# Fitting a nanobody to an S1 domain

How does a protein grip exposed aromatic rings when they are surrounded by charge? The rings call for a close hydrophobic cover, while their charged neighbours need polar partners or access to water. That was the problem posed by this site on the S1 motif domain of polyribonucleotide nucleotidyltransferase from Magnetococcus marinus.

The target sequence: GQVYEGKVVRITDFGAFVNILPNKDGLVHISQLANRRVQNVTDVVKEGDVVTVKVLDVDRQGRVKLTMK

The starting nanobody: QVQLQESGGGSVQAGGSLKLSCAASGRSISTFIVGWFRQAPGQDREFVATIEEDGTTNYADSVKGRFTISRDNAKNTGYLQMNSLKPEDTAVYYCAALDLSGYTASERLPYWGQGTQVTVSS

The predicted pose of the binder on its target:
């Protein structure tokens, strides 16, 4: 549930990687980019954007899952 | 390097079913997020479904309830079961896999298959 201001560092068709802390990135899955249907990640964000994200989960390998909803 | 090869595409009538397979080689993709995307002529490629390493699934609203993504890590293969197919599902379907544990720019880009055609006639 922690909220961060993060920088979009990489766009993929799966979603956007967002840097939330030094050396800590998480993925905002395409389904988590907006409260509407998002067909393409680039319709919502681009590399370099600063976005507000909330931590949904950290998996067993420590990978961070984020949401923008 | 990961190579992805789709299979299982073809032509069916509306209401029919198809099951797509995505065989990976080169490396295990057991820790990757696996996805299916599709592109109809003249349209942008769109998200269909993804499955995470832990089995968590996400679906586009347009396919929710009709399509099921799955994976078999022992076979290094992903699947997309497509039921109740509609003419608007007609597209080239691409398998993709993204290494979430990667540290380099190239490891943060998805690997893509060549695509398999699905045609649904009314």
């Amino acid at each position: 549930g922690q909220v961060y201001e993060g920088k979009v560092v990489r766009i993929t068709d799966f979603g956007a990687f967002v840097n939330i802390l030094p050396n800590k990135d998480g993925l905002v899955h395409i389904s988590q980019l907006a409260n509407r249907r998002v067909q393409n990640v680039t319709d919502v964000v681009k590399e370099g954007d600063v976005v507000t994200v909330k931590v949904l989960d950290v998996d067993r390998q420590g990978r961070v899952k984020l949401t923008m909803k | 390097q990961v190579q992805l090869q789709e299979s299982g595409g073809g032509s069916v009538q509306a209401g029919g079913s198809l099951k797509l397979s995505c065989a990976a080689s080169g490396r295990s993709i057991s820790t990757f997020i696996v996805g299916w995307f599709r592109q109809a002529p003249g349209q942008d490629r769109e998200f269909v479904a993804t499955i995470e390493e832990d089995g968590t699934t996400n679906y586009a609203d347009s396919v929710k309830g009709r399509f099921t993504i799955s994976r078999d890590n022992a076979k290094n293969t992903g699947y997309l079961q497509m039921n109740s197919l509609k003419p608007e599902d007609t597209a080239v379907y691409y398998c993709a896999a993204l290494d979430l544990s990667g540290y380099t720019a190239s490891e943060r880009l998805p690997y893509w298959g060549q695509g398999t055609q699905v045609t649904v006639s009314s």

Every structure and every effect on binding described here was computed, and none was measured. Numbering runs sequentially along each chain and follows no antibody convention.

In the starting model, the binder's I33, F37, T50, A96, L98 and P110 gathered around target F14, while its L98, L100 and R108 lay against target F17. Salt bridges reached the target's D13, D25, R63 and K65. Each design was made by editing the running best, initially this nanobody, and was compared with it.

## 1. Y103T

Y103T, in CDR3, was predicted to be harmless, leaving the running best unchanged. The tyrosine had no stable contact with the target, and the threonine only grazed target D25, so removing the ring apparently cost little. A new salt bridge between binder E46 and target R37 brought no net advantage.

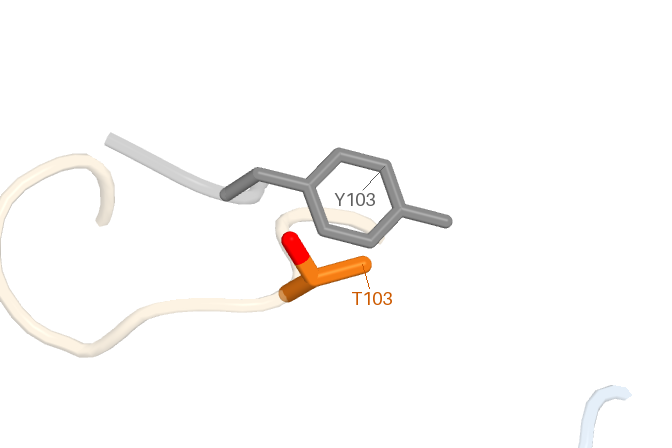
Y103T is shown with the old side chain gray and the new one orange; target residues, blue in other close-ups, are too distant to appear. Throughout, dashed lines are the polar contacts of just the one model drawn; the text counts only contacts that most of the models share.

## 2. T50L

The CDR2 edit T50L ranked far lower. Threonine had rested against target F14 and H29 and hydrogen-bonded to the histidine. Leucine is larger and lacks the hydroxyl, so crowding or the missing bond may have been responsible, but the variant could not be placed reliably on the target.

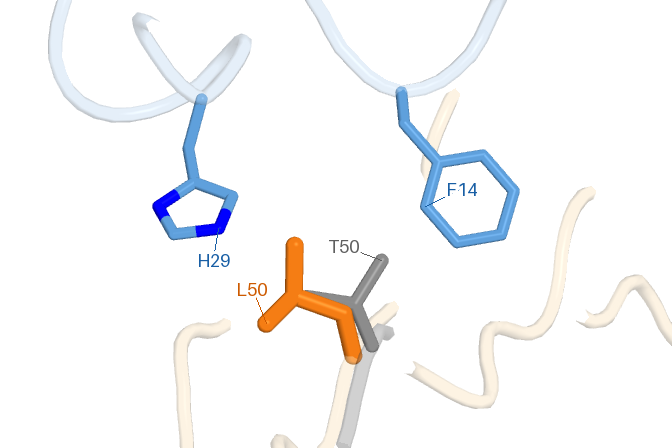
T50L is shown beside target F14 and H29.

## 3. E53Q, Y103R and T104Y

Combining E53Q in CDR2 with Y103R and T104Y in CDR3 gave a design that ranked higher and became the running best. Binder E53 had formed a salt bridge with target R63, but it also sat near the negative charge of target D59. Neutral glutamine stayed against R63 and hydrogen-bonded to target Q61. Neither CDR3 position held a lasting contact before or after.

Relief of charge repulsion is a plausible explanation, although no edit was isolated. Contacts also shifted elsewhere: binder E46 paired with target R37, for example, while binder A105 lost its backbone hydrogen bond to target R10.

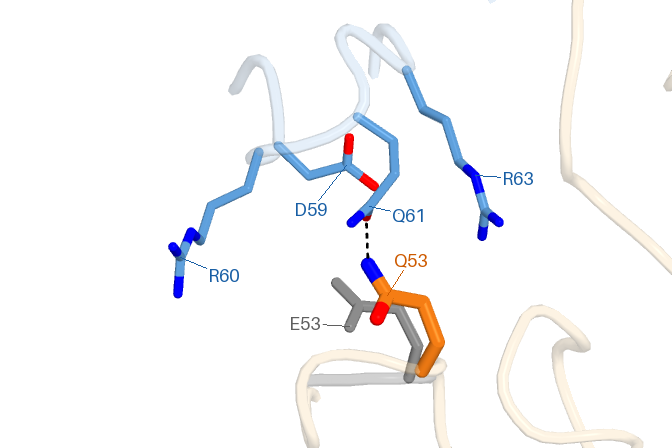
E53Q is shown among target D59, R60, Q61 and R63.

## 4. I33V

Shortening a CDR1 side chain with I33V was predicted to be harmful. Both residues lay against target F14, and binder Q53 even gained a hydrogen bond to target R63. With one carbon fewer, valine perhaps covered the ring less completely. Isoleucine stayed.

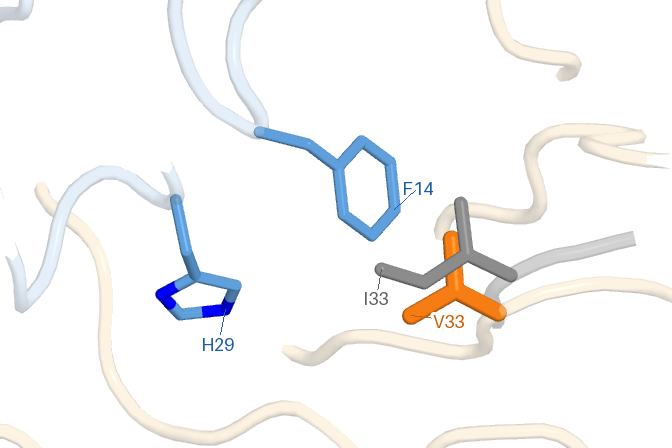
I33V appears with target F14 and H29.

## 5. S101Y

With S101Y in CDR3, the design ranked lower and was set aside. Serine had only brushed target R63, whereas tyrosine settled against target Q61. However, the backbones of binder T31 and L100 both lost hydrogen bonds to R63, suggesting that accommodating the ring disturbed more useful contacts than it added.

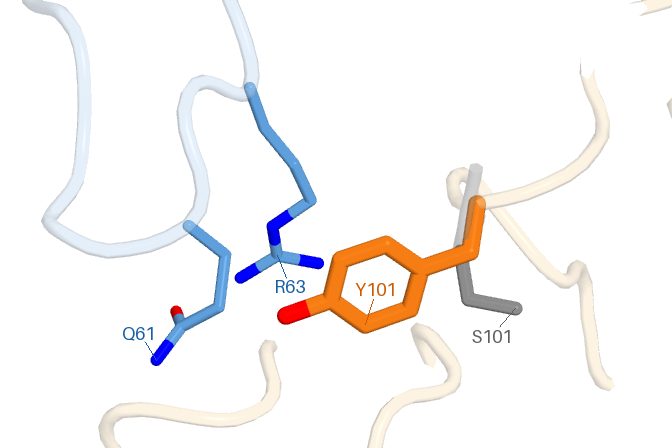
S101Y is drawn near target Q61 and R63.

## 6. S106A

S106A, also in CDR3, left the ranking about level and was not adopted. Serine had touched target F17 and hydrogen-bonded to target D25. Alanine kept the ring contact and bonded through its backbone to target R10, so the hydroxyl seemed dispensable.

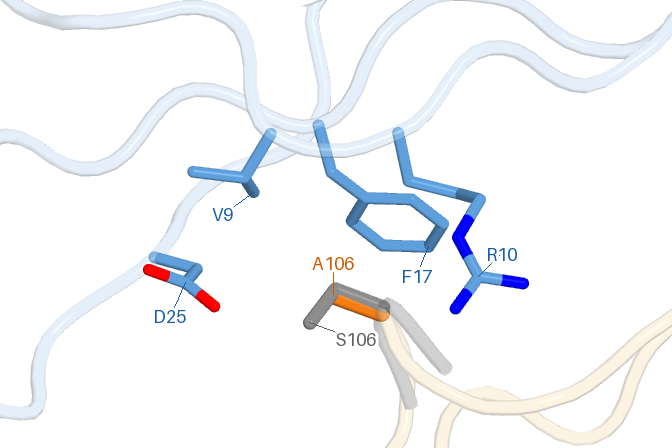
S106A is shown with target V9, R10, F17 and D25.

## 7. E52Q, L98M and R108Y

Together, E52Q in CDR2 and L98M and R108Y in CDR3 were predicted to be harmless, and the running best stood. Glutamine at binder position 52 gave up a salt bridge to target K65. Methionine covered target T12, F14 and F17, as leucine had. At binder position 108, an arginine that had skimmed target R10 and T12 became a tyrosine that lay against F17, hydrogen-bonded to target R63 and made a backbone bond to R10. Gains and losses may have cancelled, but this design could not separate them.

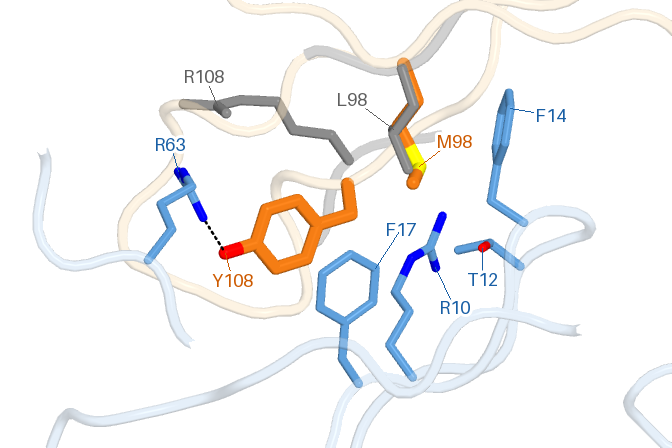
L98M and R108Y appear with target R10, T12, F14, F17 and R63.

## 8. T50N

T50N was predicted to be very harmful. No trustworthy model of the complex emerged to show what became of this CDR2 position's contacts with target F14 and H29. Since polar asparagine and hydrophobic leucine both fared badly, the position probably needed threonine's particular combination of a compact branched shape and a well-placed hydroxyl.

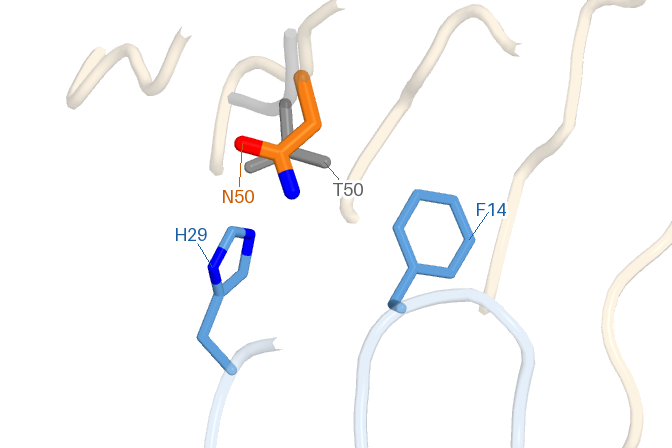
T50N is drawn next to target F14 and H29.

## 9. G35N, N58Q and S106E

A design carrying G35N in CDR1, N58Q in CDR2 and S106E in CDR3 ranked far lower, and its placement was uncertain. Binder G35 had lightly touched target F14, and binder N58 had met target H29 and hydrogen-bonded to target S31. Binder S106 had bonded to target D25. Added bulk near F14, an overlong amide or a negative charge beside D25 could each have contributed.

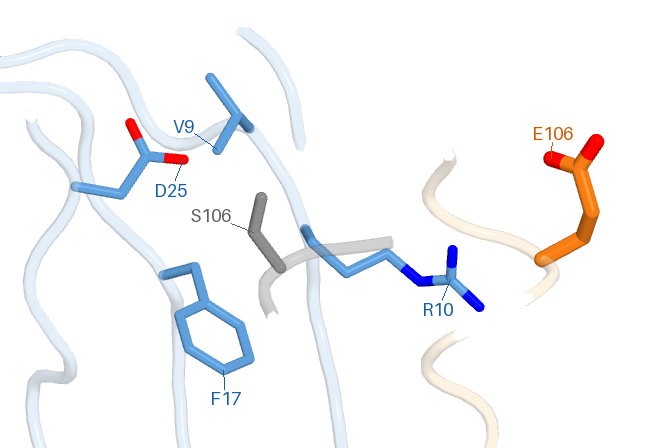
S106E, laid onto the earlier design's pose, is shown with target V9, R10, F17 and D25.

## 10. T56W

The ranking hardly moved with T56W in CDR2, and the edit was not kept. Threonine's hydrogen bond to target K65 gave way to tryptophan packing against target L56 and K65. Lysine offers both a charged tip and a hydrocarbon stem, and trading polar contact for nonpolar contact appeared to be an even exchange.

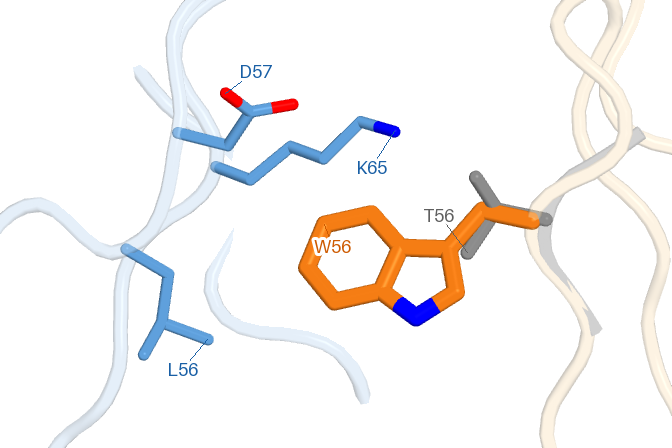
T56W appears beside target L56, D57 and K65.

## 11. S106N

S106N ranked lower than the running best. Serine had engaged target F17 and D25, but asparagine held no persistent contact. Binder R108 took up contacts with both, while binder Q53 and L100 lost hydrogen bonds to target Q61 and R63, respectively. Because alanine had been tolerated, a rearrangement of CDR3 is a likelier cause than the missing hydroxyl.

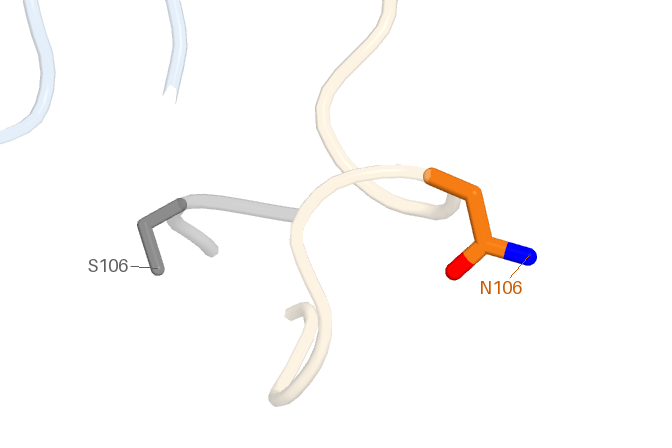
S106N is shown with the old binder laid onto the new pose and no target residue near enough to draw.

## 12. A97L

The prediction for A97L, at the base of CDR3, was that it would be strongly harmful. Alanine had made only glancing contact with target F14, which explains little, and the variant had no dependable pose. Leucine may have been too large for the binder's own packing beneath the loop.

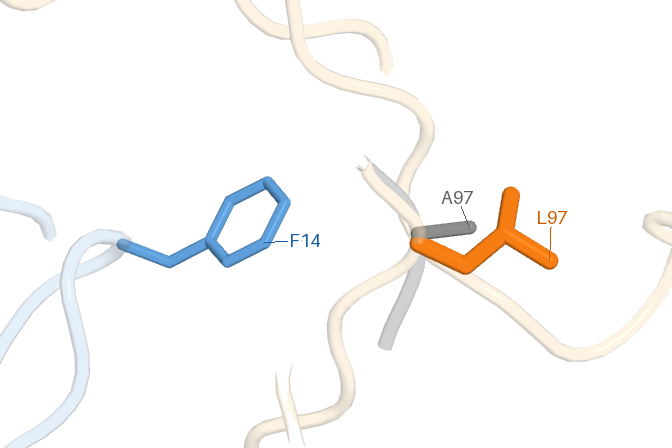
A97L, laid onto the earlier design's pose, is drawn with target F14.

## 13. S106H

S106H ranked about the same, so serine remained. Histidine preserved the contact with target F17 and the hydrogen bond to target D25, and added a backbone bond to target R10, although binder Q53 lost its bond to target Q61. Serine, alanine and histidine all stayed against F17, whereas asparagine had not. Staying seated there seemed to matter more than size.

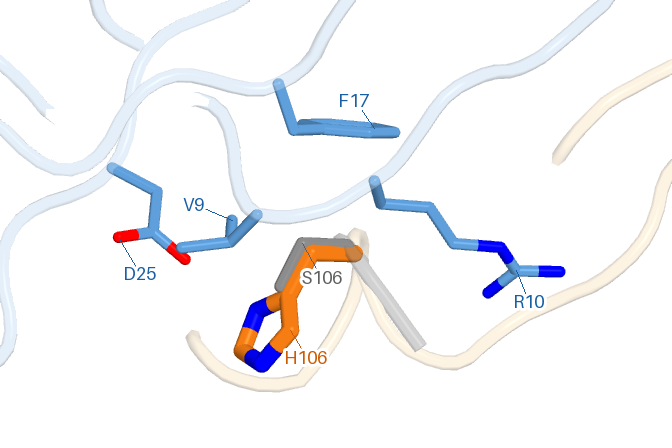
S106H is shown among target V9, R10, F17 and D25.

## 14. T31V, L98A and L109G

T31V in CDR1, with L98A and L109G in CDR3, ranked much lower and gave no reliable complex. Binder T31 had made a backbone bond to target R63, binder L98 had spanned target T12, F14 and F17, and binder L109 had leaned on target R10. Removing both leucines plausibly stripped away hydrophobic cover, and glycine may have loosened the loop, but the blame could not be divided.

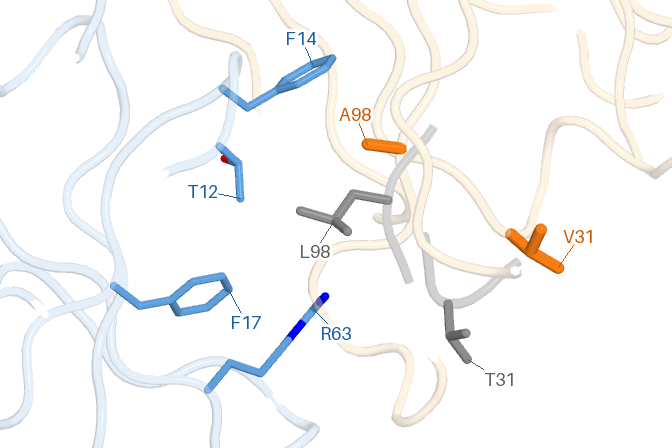
L98A and T31V appear with target T12, F14, F17 and R63.

## 15. N58R

N58R in CDR2 was predicted to be helpful and joined the running best. Asparagine had touched target H29 and hydrogen-bonded to target S31. Arginine gave up that bond, stayed against H29 and extended to target Q32, so its reach may have suited this polar edge. It formed no salt bridge. Among other shifts, binder R45 gained a backbone hydrogen bond to target Q39.

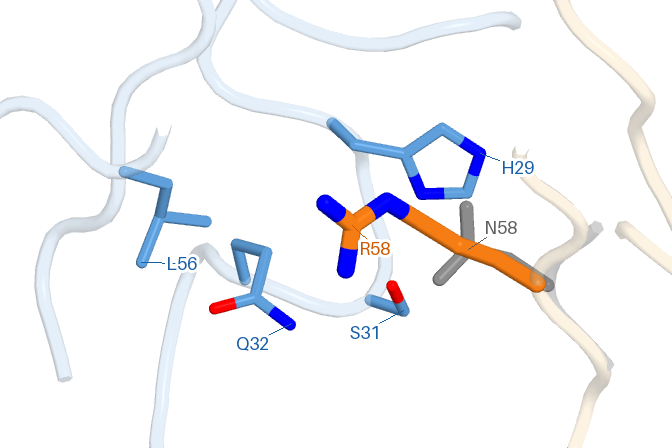
N58R is drawn with target H29, S31, Q32 and L56.

## 16. L100R

With L100R in CDR3, the design ranked far lower. Leucine had nestled against target F17 and R63, and the variant could not be positioned with confidence. Arginine would bring a positive charge close to R63 while replacing a compact hydrophobic partner for F17, a likely double penalty.

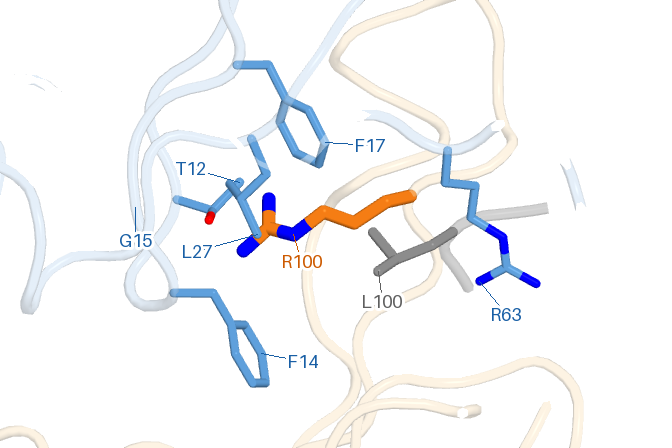
L100R, laid onto the earlier design's pose, is shown with target T12, F14, G15, F17, L27 and R63.

## 17. R103H

R103H was predicted to be harmless and was not carried forward. Neither side chain held on to the target, although binder R108 gained packing against target R10. As with Y103T, this CDR3 position seemed to have little influence on the interface.

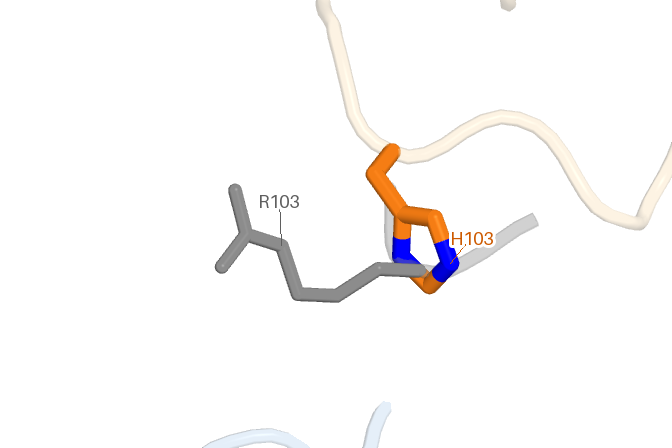
R103H is shown with the old binder laid onto the new pose and no target residue within drawing range.

## 18. R108Y

On its own, R108Y ranked higher and became the running best. The backbone hydrogen bond to target R10 persisted, and tyrosine added packing against target F17, as did binder A105. Better cover for that ring apparently outweighed losses elsewhere, including binder T31's bond to target R63 and binder P110's contact with target F14. In design 7, the accompanying edits or the different background may have masked this benefit.

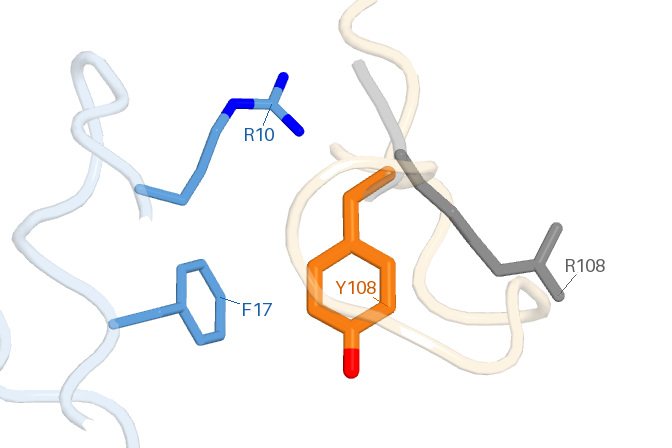
R108Y appears beside target R10 and F17.

## 19. T31Y, L100Y and S106E

The combination of T31Y in CDR1 with L100Y and S106E in CDR3 was predicted to be harmful and was dropped. Binder Y31 just reached target R63, where threonine had no lasting contact. Binder Y100 kept leucine's contacts with target F17 and R63, added target G26 and L27, and hydrogen-bonded to the target backbone at D25, L27 and V64.

Binder E106, however, lost serine's backbone bond to target R10 and disengaged, while binder L98 and A105 lost contact with target T12 and F17, respectively. Repulsion between E106 and target D25 would fit both designs containing S106E, though that edit was never tested alone.

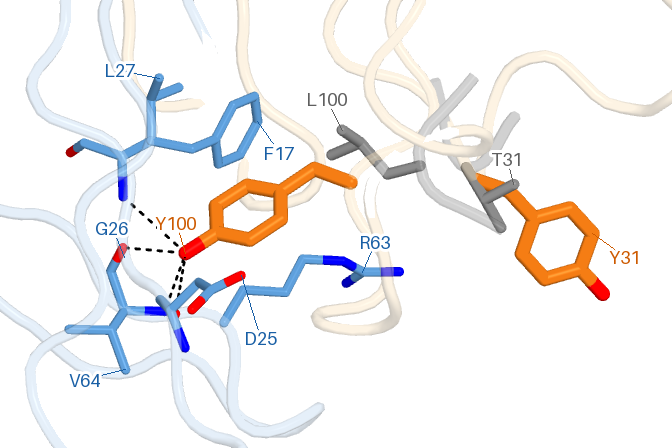
L100Y and T31Y are shown with target F17, D25, G26, L27, R63 and V64.

## What this target wants from a binder

The overall best was design 18, which carried E53Q, N58R, Y103R, T104Y and R108Y. It ranked far higher than the start, and its interface was predicted with confidence.

Its sequence: QVQLQESGGGSVQAGGSLKLSCAASGRSISTFIVGWFRQAPGQDREFVATIEQDGTTRYADSVKGRFTISRDNAKNTGYLQMNSLKPEDTAVYYCAALDLSGRYASEYLPYWGQGTQVTVSS

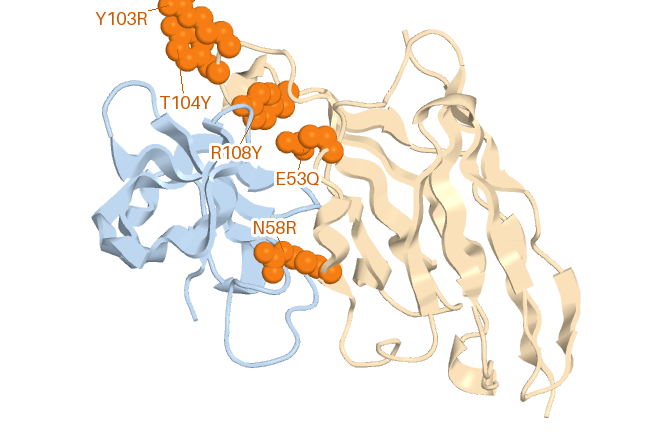
The whole final complex is shown with the target pale blue, the binder pale orange and the side chains that differ from the start as orange spheres.

The predictions favored close, mostly hydrophobic cover for the target's two phenylalanines. Binder I33, F37, T50, A96 and L98 surrounded target F14, while binder L98, L100, A105 and an aromatic Y108 covered target F17. Beside target H29, they favored a compact, hydrogen-bonding threonine at binder position 50 and a long arginine at 58.

Around that core, the favored design matched the target's charges. Binder R45 paired with target D13, binder E46 with target R37, and binder E52 and D54 with target K65, while the CDR3 backbone held target R10. Neutral glutamine at binder position 53 was favored as part of a combined change.

The predictions argued against shortening binder I33, replacing T50 with leucine or asparagine, adding bulk at 97 or 101, placing a positive charge at 100, or putting asparagine, and possibly glutamate, at 106. Binder positions 56 and 103 tolerated the replacements tried. New contacts alone did not ensure a higher rank, so each needed weighing against what the rest of the interface gave up.